Engineer: The target is a HigA2-like helix-turn-helix domain-containing protein from Clostridium.

Target sequence, possibly a single domain: MKNTNLISMIELSGKDDADFKIGAFLQVLLEYHSISAETIALMSGVSEKEVVYLLETPKLVSLESKYKISKTVMSVRFLFKELES

Starting antibody Fv, numbered sequentially along each chain: VH: QVQLQESGPGLVKPSETLSLTCTVSGGSVSIGSWSWIRQPPGKGLEWIGYIYYKVVTDYNPSLKSRVTISVDTAKNQFSLNLNSVTAADTAVYYCARHHRGRFFFLLGLNQESVWGQGTPVTVSS VL: DIVMTQSPLSLPVTPGEPASMSCRSSQSLLDSNGNNYLDWYLQKPGQSPQLLIYLASNRASGVSDRFSGSGSGTNFTLKISRVEAEDVGVYYCMQHFEPPYTFGPGTKVDIK

Modelled complex:
Amino acid sequence: MKNTNLISMIELSGKDDADFKIGAFLQVLLEYHSISAETIALMSGVSEKEVVYLLETPKLVSLESKYKISKTVMSVRFLFKELES
Amino acid sequence: QVQLQESGPGLVKPSETLSLTCTVSGGSVSIGSWSWIRQPPGKGLEWIGYIYYKVVTDYNPSLKSRVTISVDTAKNQFSLNLNSVTAADTAVYYCARHHRGRFFFLLGLNQESVWGQGTPVTVSS
Amino acid sequence: DIVMTQSPLSLPVTPGEPASMSCRSSQSLLDSNGNNYLDWYLQKPGQSPQLLIYLASNRASGVSDRFSGSGSGTNFTLKISRVEAEDVGVYYCMQHFEPPYTFGPGTKVDIK
């Protein structure tokens, strides 16, 4: 499957739940673009554990940390959307 | 295709620590959810716990005080330590991968579980 | 903890005939996205459990279309359209909606 398809599929999905979409983008970065949860955590100013919780149990992540992680994920996904061919 | 193989001693003395290792091939132990499950002789299945993306663990409350699950990324393995064992801990122990994600449906990825063959462990003097 | 129950606990079957078994959970396994976090496993004699159905209704790879899963919320059914001799074993349902993940007690399927 082409990597461009994964990010575009998430963007075009009918899901409006922000936690769901941010988690899906994060999962693509970790699993298909080899960006570590540690790297996302450093860029966001949060712990690695908080990044991983956003994948599994986002209700355990504070609103402040979700915001910080979301800003990072949205920026980084744009770069990988351009690189997906 | 991910494959899992349990290893460790088949006999453990009471009050000692049971240590098992699951060797992962065909995938990275750093990605997804990696579980230990056990089945006492002639009985049903009991989930012990998991490690998720190498950093997050959760354990069955019945075992939580005695259980540790950890990852060795260099060897691509994850492990179970169960302290202070008794005869009640005699079981077949399975490792399993659950590529679980409330997001996998959106991504169209394979979310099927994969299990090891199981390793029998007896707790006896 | 989510308690899982299964009925019947023992299910004698005749080859060629249909079979059905049920699984119930003490609370809903349905998330806000419409997924039911209920899997079905078959454990054949002397083997590890193998996945048959995931998320209530999806057949796992390589699983015969004789198997089907249905249900939502707290009540789930596994059906075998035509039982074969190799279907003998114990069928477990498992919830993975929230930790601790829990299994039902099993439905033991045997040939009459």
């Amino acid at each position: 499957m082409k990597n461009t398809n994964l990010i575009s599929m998430i963007e075009l999905s009918g899901k409006d739940d922000a936690d769901f979409k941010i988690g899906a983008f994060l999962q693509v970065l970790l699993e298909y673009h080899s960006i570590s949860a540690e790297t996302i955590a450093l860029m966001s100013g949060v712990s690695e554990k908080e990044v991983v919780y956003l994948l599994e149990t986002p209700k355990l992540v504070s609103l402040e940390s979700k915001y910080k992680i979301s800003k990072t994920v949205m920026s980084v996904r744009f770069l990988f959307k351009e690189l997906e061919s | 295709q991910v494959q899992l193989q349990e290893s460790g001693p088949g006999l453990v003395k009471p009050s000692e620590t049971l240590s098992l290792t699951c060797t992962v091939s065909g995938g990275s132990v750093s990605i997804g959810s990696w579980s230990w499950i056990r089945q006492p002789p002639g009985k049903g299945l009991e989930w012990i716990g998991y490690i998720y993306y190498k950093v997050v663990t959760d354990y069955n409350p019945s075992l939580k005080s005695r259980v540790t699950i950890s990852v060795d990324t260099a060897k691509n393995q994850f492990s179970l330590n169960l302290n202070s064992v008794t005869a009640a801990d005699t079981a077949v122990y399975y490792c399993a991968r659950h590529h679980r994600g409330r997001f996998f449906f959106l991504l169209g990825l394979n979310q099927e579980s994969v299990w090891g063959q199981g390793t029998p462990v007896t707790v006896s003097s | 903890d989510i308690v899982m129950t299964q009925s019947p606990l023992s299910l004698p079957v005749t080859p060629g005939e249909p079979a059905s078994m049920s699984c119930r959970s003490s609370q809903s396994l349905l998330d806000s996205n419409g997924n039911n976090y209920l899997d079905w496993y078959l454990q054949k004699p002397g083997q590890s459990p193998q996945l048959l159905i995931y998320l209530a209704s999806n057949r796992a790879s390589g699983v015969s279309d004789r198997f089907s899963g249905s249900g939502s919320g707290t009540n789930f059914t596994l059906k075998i359209s035509r039982v074969e001799a190799e279907d003998v074993g114990v069928y477990y349902c498992m919830q993975h909606f929230e930790p601790p993940y829990t299994f039902g007690p099993g439905t033991k399927v045997d040939i009459k």

Analyst: Nothing here is measured in a lab: every structure and every outcome is a computed prediction.

Engineer: In the first round, do heavy p.Tyr53Asn, p.Arg102His and p.Leu109Thr impair binding?

Analyst: Yes, predicted binding is impaired, so the starting design remains the template. In CDR-H2, the heavy Tyr53 ring lies against target Leu30, Glu31, Val52 and Leu55 and hydrogen-bonds to Glu31; the shorter Asn reaches only Val52. In CDR-H3, heavy Thr109 loses target Tyr32, while heavy His102 trades target Pro58 for a hydrogen bond to the Leu55 backbone. Lost hydrophobic contact probably outweighs that bond.

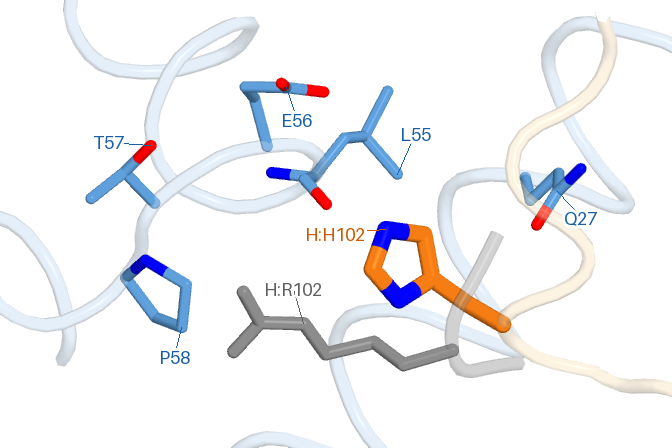
Heavy p.Arg102His near target Leu55 and Pro58, with the old side chain gray, the new one orange and target residues blue. These views use one predicted model apiece and draw its polar contacts as dashes; the discussion ignores those that don't recur across predictions.

Engineer: Do heavy p.Asp58Asn and p.His98Asn bring about stronger binding than the template's?

Analyst: Yes, stronger binding is predicted, and both enter the template. Neither original residue has a steady target contact. Heavy Asn58 just grazes target Glu56, and heavy Asn98 stays clear. Elsewhere, heavy Arg100 gains a salt bridge to target Glu31. Removing a negative charge near Glu56 may help, but the changes' contributions can't be separated.

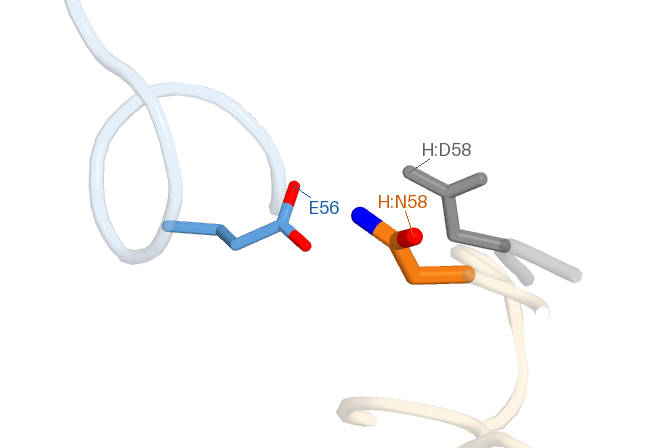
Heavy p.Asp58Asn beside target Glu56.

Engineer: How do heavy p.Tyr52Arg, p.Lys54Glu and p.Leu106Tyr rate for affinity?

Analyst: Negative, most likely, by the prediction. Heavy Tyr52 covers target Val52, Leu55 and Glu56, whereas Arg keeps only Glu56. The charge reversal at heavy 54 breaks a salt bridge with target Glu48. Heavy Tyr106 adds target Lys15 to the existing Phe20 contact, apparently too little to compensate.

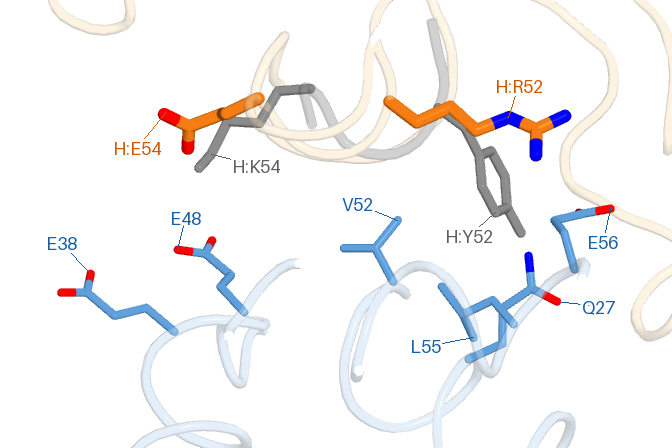
Heavy p.Tyr52Arg and p.Lys54Glu with target Glu48, Val52, Leu55 and Glu56.

Engineer: Is binding impaired by heavy p.Lys54Arg, p.Gly101Met and p.Phe103Met?

Analyst: No; modelled binding is left intact, and the template stays. Heavy Arg54 preserves the salt bridge to target Glu48, suggesting either positive side chain serves. Heavy Met101 loses glycine's faint touch on target Gln27. Heavy Met103 keeps target Phe20 and Ala24 but gives up Gly23 and Gln27. A new hydrogen bond from heavy Asn58 to target Glu56 may offset some of that.

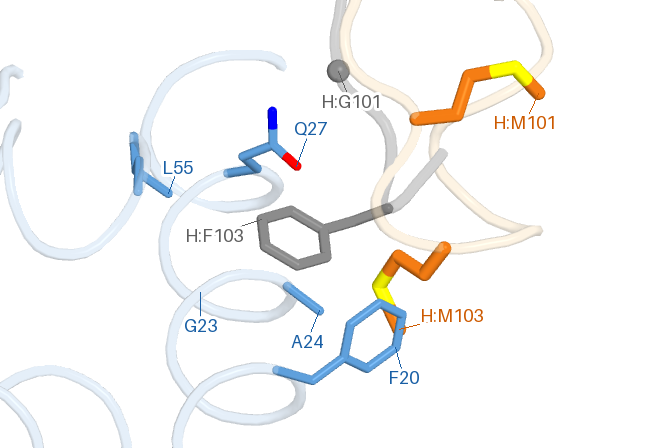
Heavy p.Phe103Met and p.Gly101Met with target Phe20, Gly23, Ala24 and Gln27.

Engineer: Does binding strengthen with heavy p.Phe103Tyr, heavy p.Leu106Phe and light p.Asn33Tyr?

Analyst: Yes, it is predicted to, and all three are carried forward. Heavy Tyr103 keeps target Phe20, Gly23, Ala24 and Gln27 and extends to Leu55. Heavy Phe106 spreads from target Phe20 to Ile10, Ser13 and Lys15. In CDR-L1, light Asn33 only brushes the target, but Tyr rests on target Phe20 and hydrogen-bonds to Asp17. Together the rings plausibly bury Phe20 better.

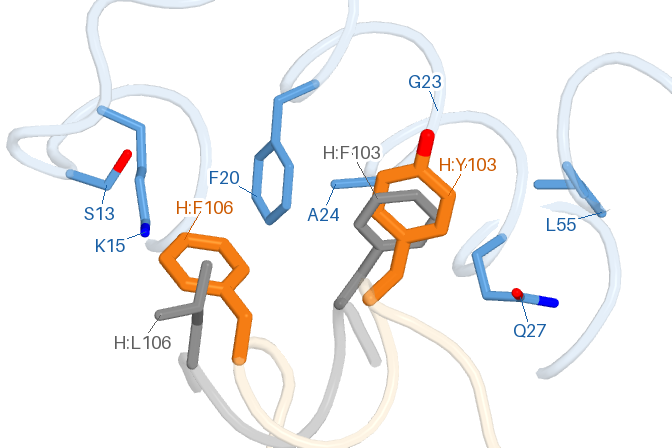
Heavy p.Phe103Tyr and p.Leu106Phe with target Ser13, Lys15, Phe20, Gln27 and Leu55.

Engineer: Rate heavy p.Ile31Asn with p.Val55Gln: positive, negative or null?

Analyst: The computed effect on affinity is most likely negative. In CDR-H1, heavy Asn31 loses isoleucine's slight contact with target Leu30 and Glu31. Heavy Val55 sits against target Glu48, Lys49 and Val52; Gln gains a hydrogen bond to Glu48 but lets go of Lys49. An exposed hydrogen bond competes with water and may not repay the loss of a snug nonpolar fit.

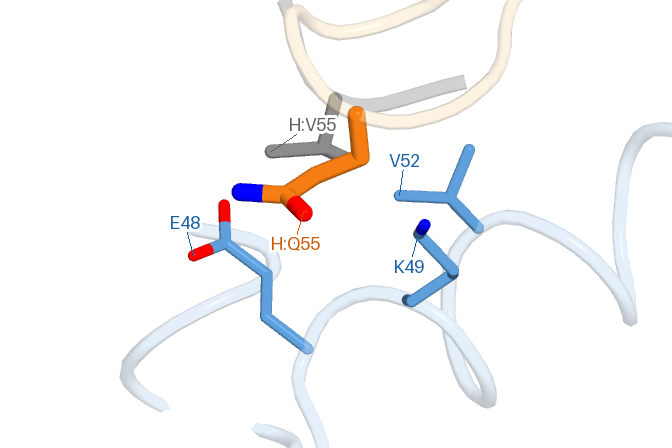
Heavy p.Val55Gln with target Glu48, Lys49 and Val52.

Engineer: Do heavy p.Val55Thr, p.Phe106Pro and p.Leu109Ile impair binding?

Analyst: Yes, predicted binding is severely impaired. Heavy Thr55 retains only target Glu48. Heavy Pro106 loses the whole patch from target Ile10 to Phe20 and merely grazes Met1, while heavy Ile109 loses target Leu6 and Tyr32. The antibody shifts position, and heavy Tyr103 also leaves target Phe20. Proline restricts the backbone and may reshape CDR-H3, though it isn't tested alone.

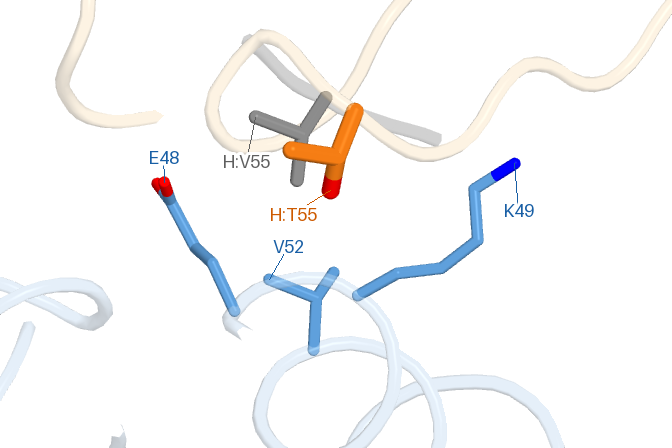
Heavy p.Val55Thr with target Glu48, Lys49 and Val52.

Engineer: Do heavy p.Tyr53Phe, p.Phe104Leu and p.Leu107Val give stronger binding?

Analyst: No; predicted binding matches the template, which is kept. Heavy Phe53 gives up hydrogen bonds to target Gln27 and Glu31 but still covers Leu30, Val52 and Leu55, so the ring seems more important than the hydroxyl. Heavy Leu104 keeps target Gln27 and exchanges Glu31 for Val28 and Tyr32. At heavy 107, Leu reaches target Met9, Ile10, Gln27 and Val28, and the smaller Val only Met9.

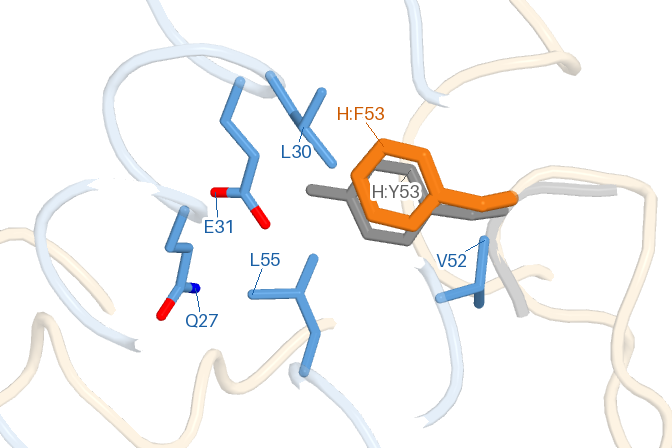
Heavy p.Tyr53Phe with target Gln27, Leu30, Glu31, Val52 and Leu55.

Engineer: What is the rating for heavy p.Tyr52Arg with p.Tyr103Arg?

Analyst: Most likely negative for predicted affinity. Heavy Arg52 forms a salt bridge with target Glu56 but again abandons Val52 and Leu55, and heavy Tyr50 loses its hold on Glu56. Heavy Arg103 hydrogen-bonds to the backbone of target Phe20 and Leu55, yet no longer packs against Gln27 or Leu55. These surfaces seem to prefer rings to extra polar bonds.

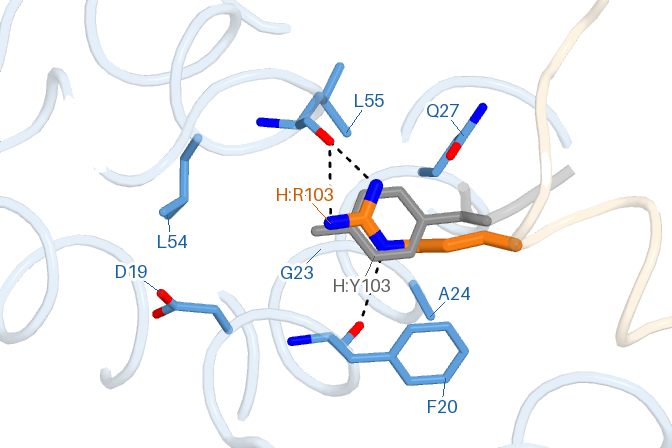
Heavy p.Tyr103Arg with target Phe20, Gly23, Ala24, Gln27 and Leu55.

Engineer: Would heavy p.Tyr50Gln, p.Tyr53Asn and p.Tyr103Ile impair binding?

Analyst: Yes, and the predicted loss is large. Heavy Gln50 loses tyrosine's packing and hydrogen bond with target Glu56. Heavy Asn53 again holds only target Val52, and heavy Ile103 keeps the stretch from target Phe20 to Gln27 but misses Leu55. Removing these rings together probably uncovers much of the hydrophobic surface around Leu55.

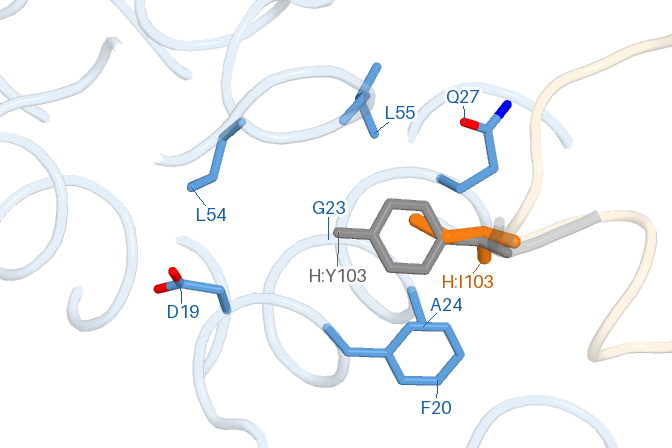
Heavy p.Tyr103Ile with target Phe20, Gly23, Ala24, Gln27 and Leu55.

Engineer: Does stronger binding result from heavy p.Val56Ile and p.Phe106Tyr?

Analyst: No; modelled binding is level with the template, so neither is adopted. Heavy Ile56 meets target Val52 and Tyr53 just as Val does. Heavy Tyr106 keeps target Lys15 and Phe20 while losing Ile10 and Ser13. Both preserve the side chain's general character, which appears sufficient.

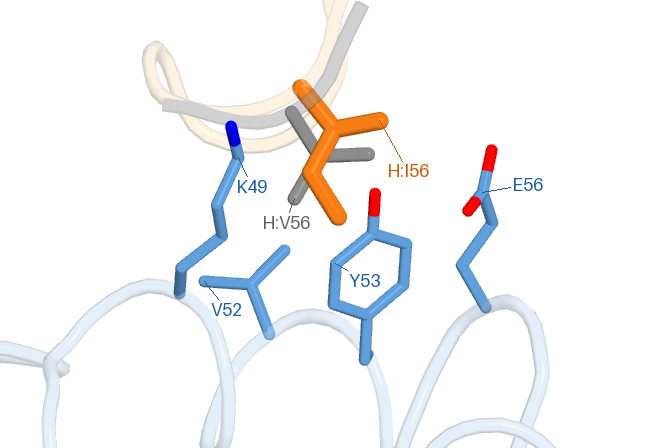
Heavy p.Val56Ile with target Val52 and Tyr53.

Engineer: How would you rate heavy p.Arg102Lys, heavy p.Phe104Leu and light p.Tyr37Ala?

Analyst: Null, most likely, for computed affinity, leaving the template unchanged. Heavy Lys102 only skims target Phe20 and Pro58, where Arg packs, along with Leu55 and Glu56. Heavy Leu104 keeps target Gln27 and swaps Glu31 for Val28. Light 37 has no steady target contact either way. Light Tyr33 loses its bond to target Asp17, while heavy Tyr103 gains one to the target Leu54 backbone, so the shifts may cancel.

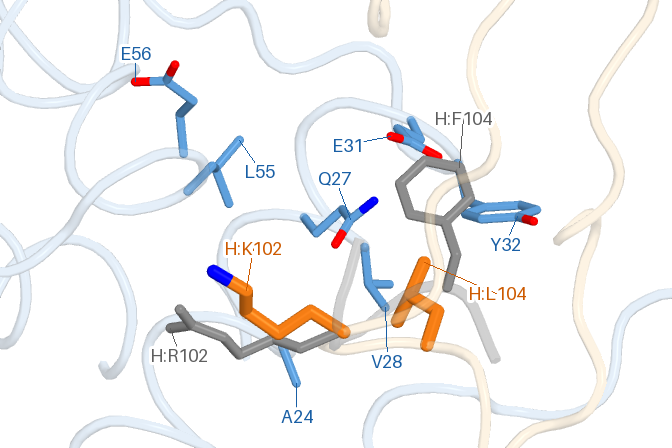
Heavy p.Phe104Leu and p.Arg102Lys with target Gln27, Val28, Glu31, Leu55 and Glu56.

Engineer: Do heavy p.Arg102Lys and p.Leu107Gln impair binding?

Analyst: Yes, the prediction shows impaired binding. Heavy Gln107 loses all of leucine's contacts, including target Met9, Ile10 and Val28. Heavy Lys102 just brushes target Leu55, and heavy Phe106 slips off target Phe20. Since Lys102 was tolerated in the previous combination, the likelier cause is a polar amide facing a hydrophobic patch.

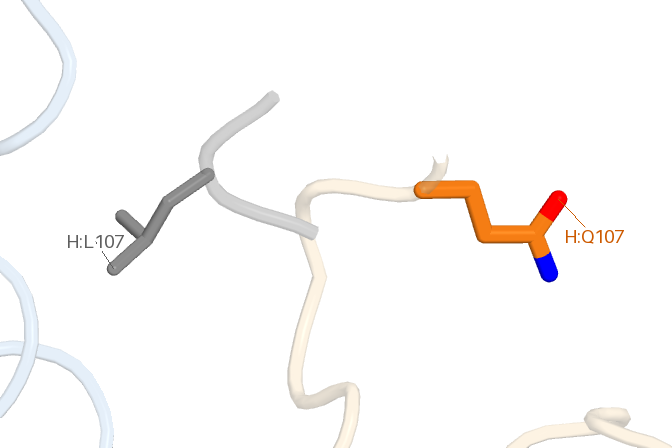
Heavy p.Leu107Gln, with the old binder laid onto the new pose and no target residue near enough to draw.

Engineer: Do heavy p.Val56Lys, p.Tyr103Glu and p.Phe104Leu strengthen binding?

Analyst: No, predicted binding weakens. Heavy Lys56 keeps target Tyr53 and gains a salt bridge to Glu56 but loses Val52. Heavy Glu103 loses target Gln27 and Leu55 and puts a charge against Phe20, Gly23 and Ala24. Heavy Leu104, tolerated earlier, holds only target Gln27. The cost probably comes from charges on largely nonpolar surfaces.

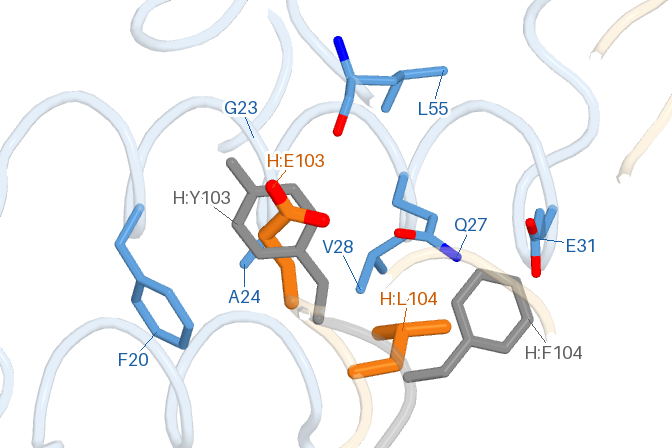
Heavy p.Tyr103Glu and p.Phe104Leu with target Phe20, Gly23, Ala24, Gln27 and Leu55.

Engineer: Are heavy p.Tyr52Phe, heavy p.Val56Ile and light p.Glu98Gln positive, negative or null?

Analyst: Most likely null for predicted affinity, and the template stands. Heavy Phe52 covers target Val52, Leu55 and Glu56 as Tyr does, so this hydroxyl also looks dispensable. Heavy Ile56 adds target Lys49 without evident benefit. Light 98, in CDR-L3, has no steady target contact before or after.

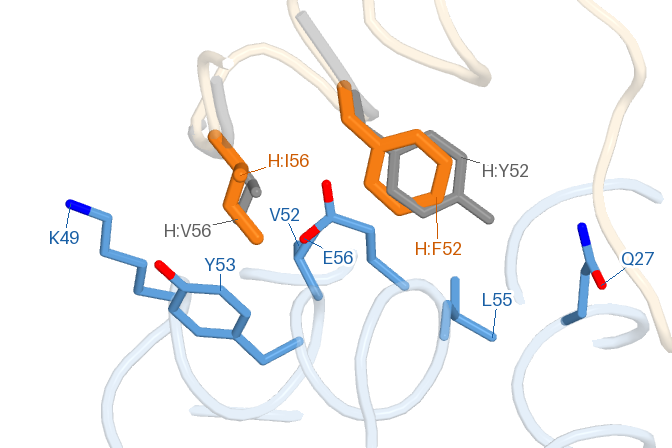
Heavy p.Tyr52Phe and p.Val56Ile with target Lys49, Val52, Tyr53, Leu55 and Glu56.

Engineer: Is binding impaired by heavy p.Arg102Lys, heavy p.Phe104Leu and light p.Asn35Ile?

Analyst: No, predicted binding improves, and all three join the template. Heavy Lys102 lets go of target Phe20 and Pro58. Heavy Leu104 keeps target Gln27 and trades Glu31 for Tyr32, to which heavy Arg100 now hydrogen-bonds. Light 35 has no steady target contact as Asn or Ile. The same heavy pair was neutral alongside light p.Tyr37Ala, so the light chain may matter indirectly, but the contacts don't settle why.

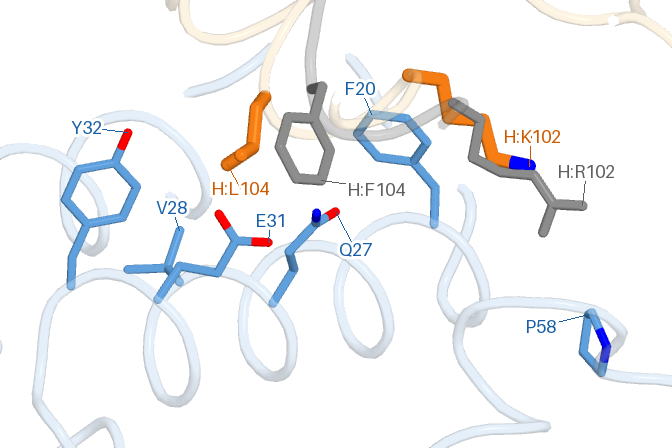
Heavy p.Phe104Leu and p.Arg102Lys with target Phe20, Gln27, Glu31, Tyr32 and Pro58.

Engineer: Which design comes out best overall?

Analyst: That one, with a confidently modelled interface and far better predicted binding than the start. It carries heavy p.Asp58Asn, p.His98Asn, p.Arg102Lys, p.Phe103Tyr, p.Phe104Leu and p.Leu106Phe, plus light p.Asn33Tyr and p.Asn35Ile.

Its sequence: VH: QVQLQESGPGLVKPSETLSLTCTVSGGSVSIGSWSWIRQPPGKGLEWIGYIYYKVVTNYNPSLKSRVTISVDTAKNQFSLNLNSVTAADTAVYYCARNHRGKYLFFLGLNQESVWGQGTPVTVSS VL: DIVMTQSPLSLPVTPGEPASMSCRSSQSLLDSYGINYLDWYLQKPGQSPQLLIYLASNRASGVSDRFSGSGSGTNFTLKISRVEAEDVGVYYCMQHFEPPYTFGPGTKVDIK

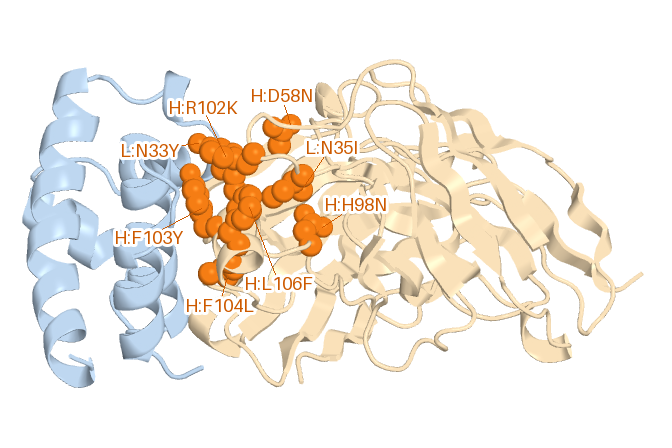
The whole final complex, target pale blue and binder pale orange, with side chains that differ from the start as orange spheres.

Engineer: So what does this target want from a binder?

Analyst: The predictions favor hydrophobic coverage edged with polar partners, though every change came in combination. Over target Leu30, Val52 and Leu55, they favor Tyr or Phe at heavy 52 and 53, with Val at heavy 55 and Val or Ile at heavy 56 along the target's Glu48 to Tyr53 stretch. Around target Phe20, they favor rings at heavy 103, heavy 106 and light 33, although Met is tolerated at heavy 103. Nonpolar residues suit heavy 104, 107 and 109, facing target Leu6, Met9, Ile10, Gln27 and Tyr32.

For the target's acidic residues, they favor Lys or Arg at heavy 54 by Glu48, heavy Arg100 by Glu31, and heavy Tyr50 and uncharged Asn58 by Glu56. They argue against a negative charge at heavy 54, proline at heavy 106, and replacing well-packed hydrophobic side chains with amides or charges, even when that adds a hydrogen bond or salt bridge.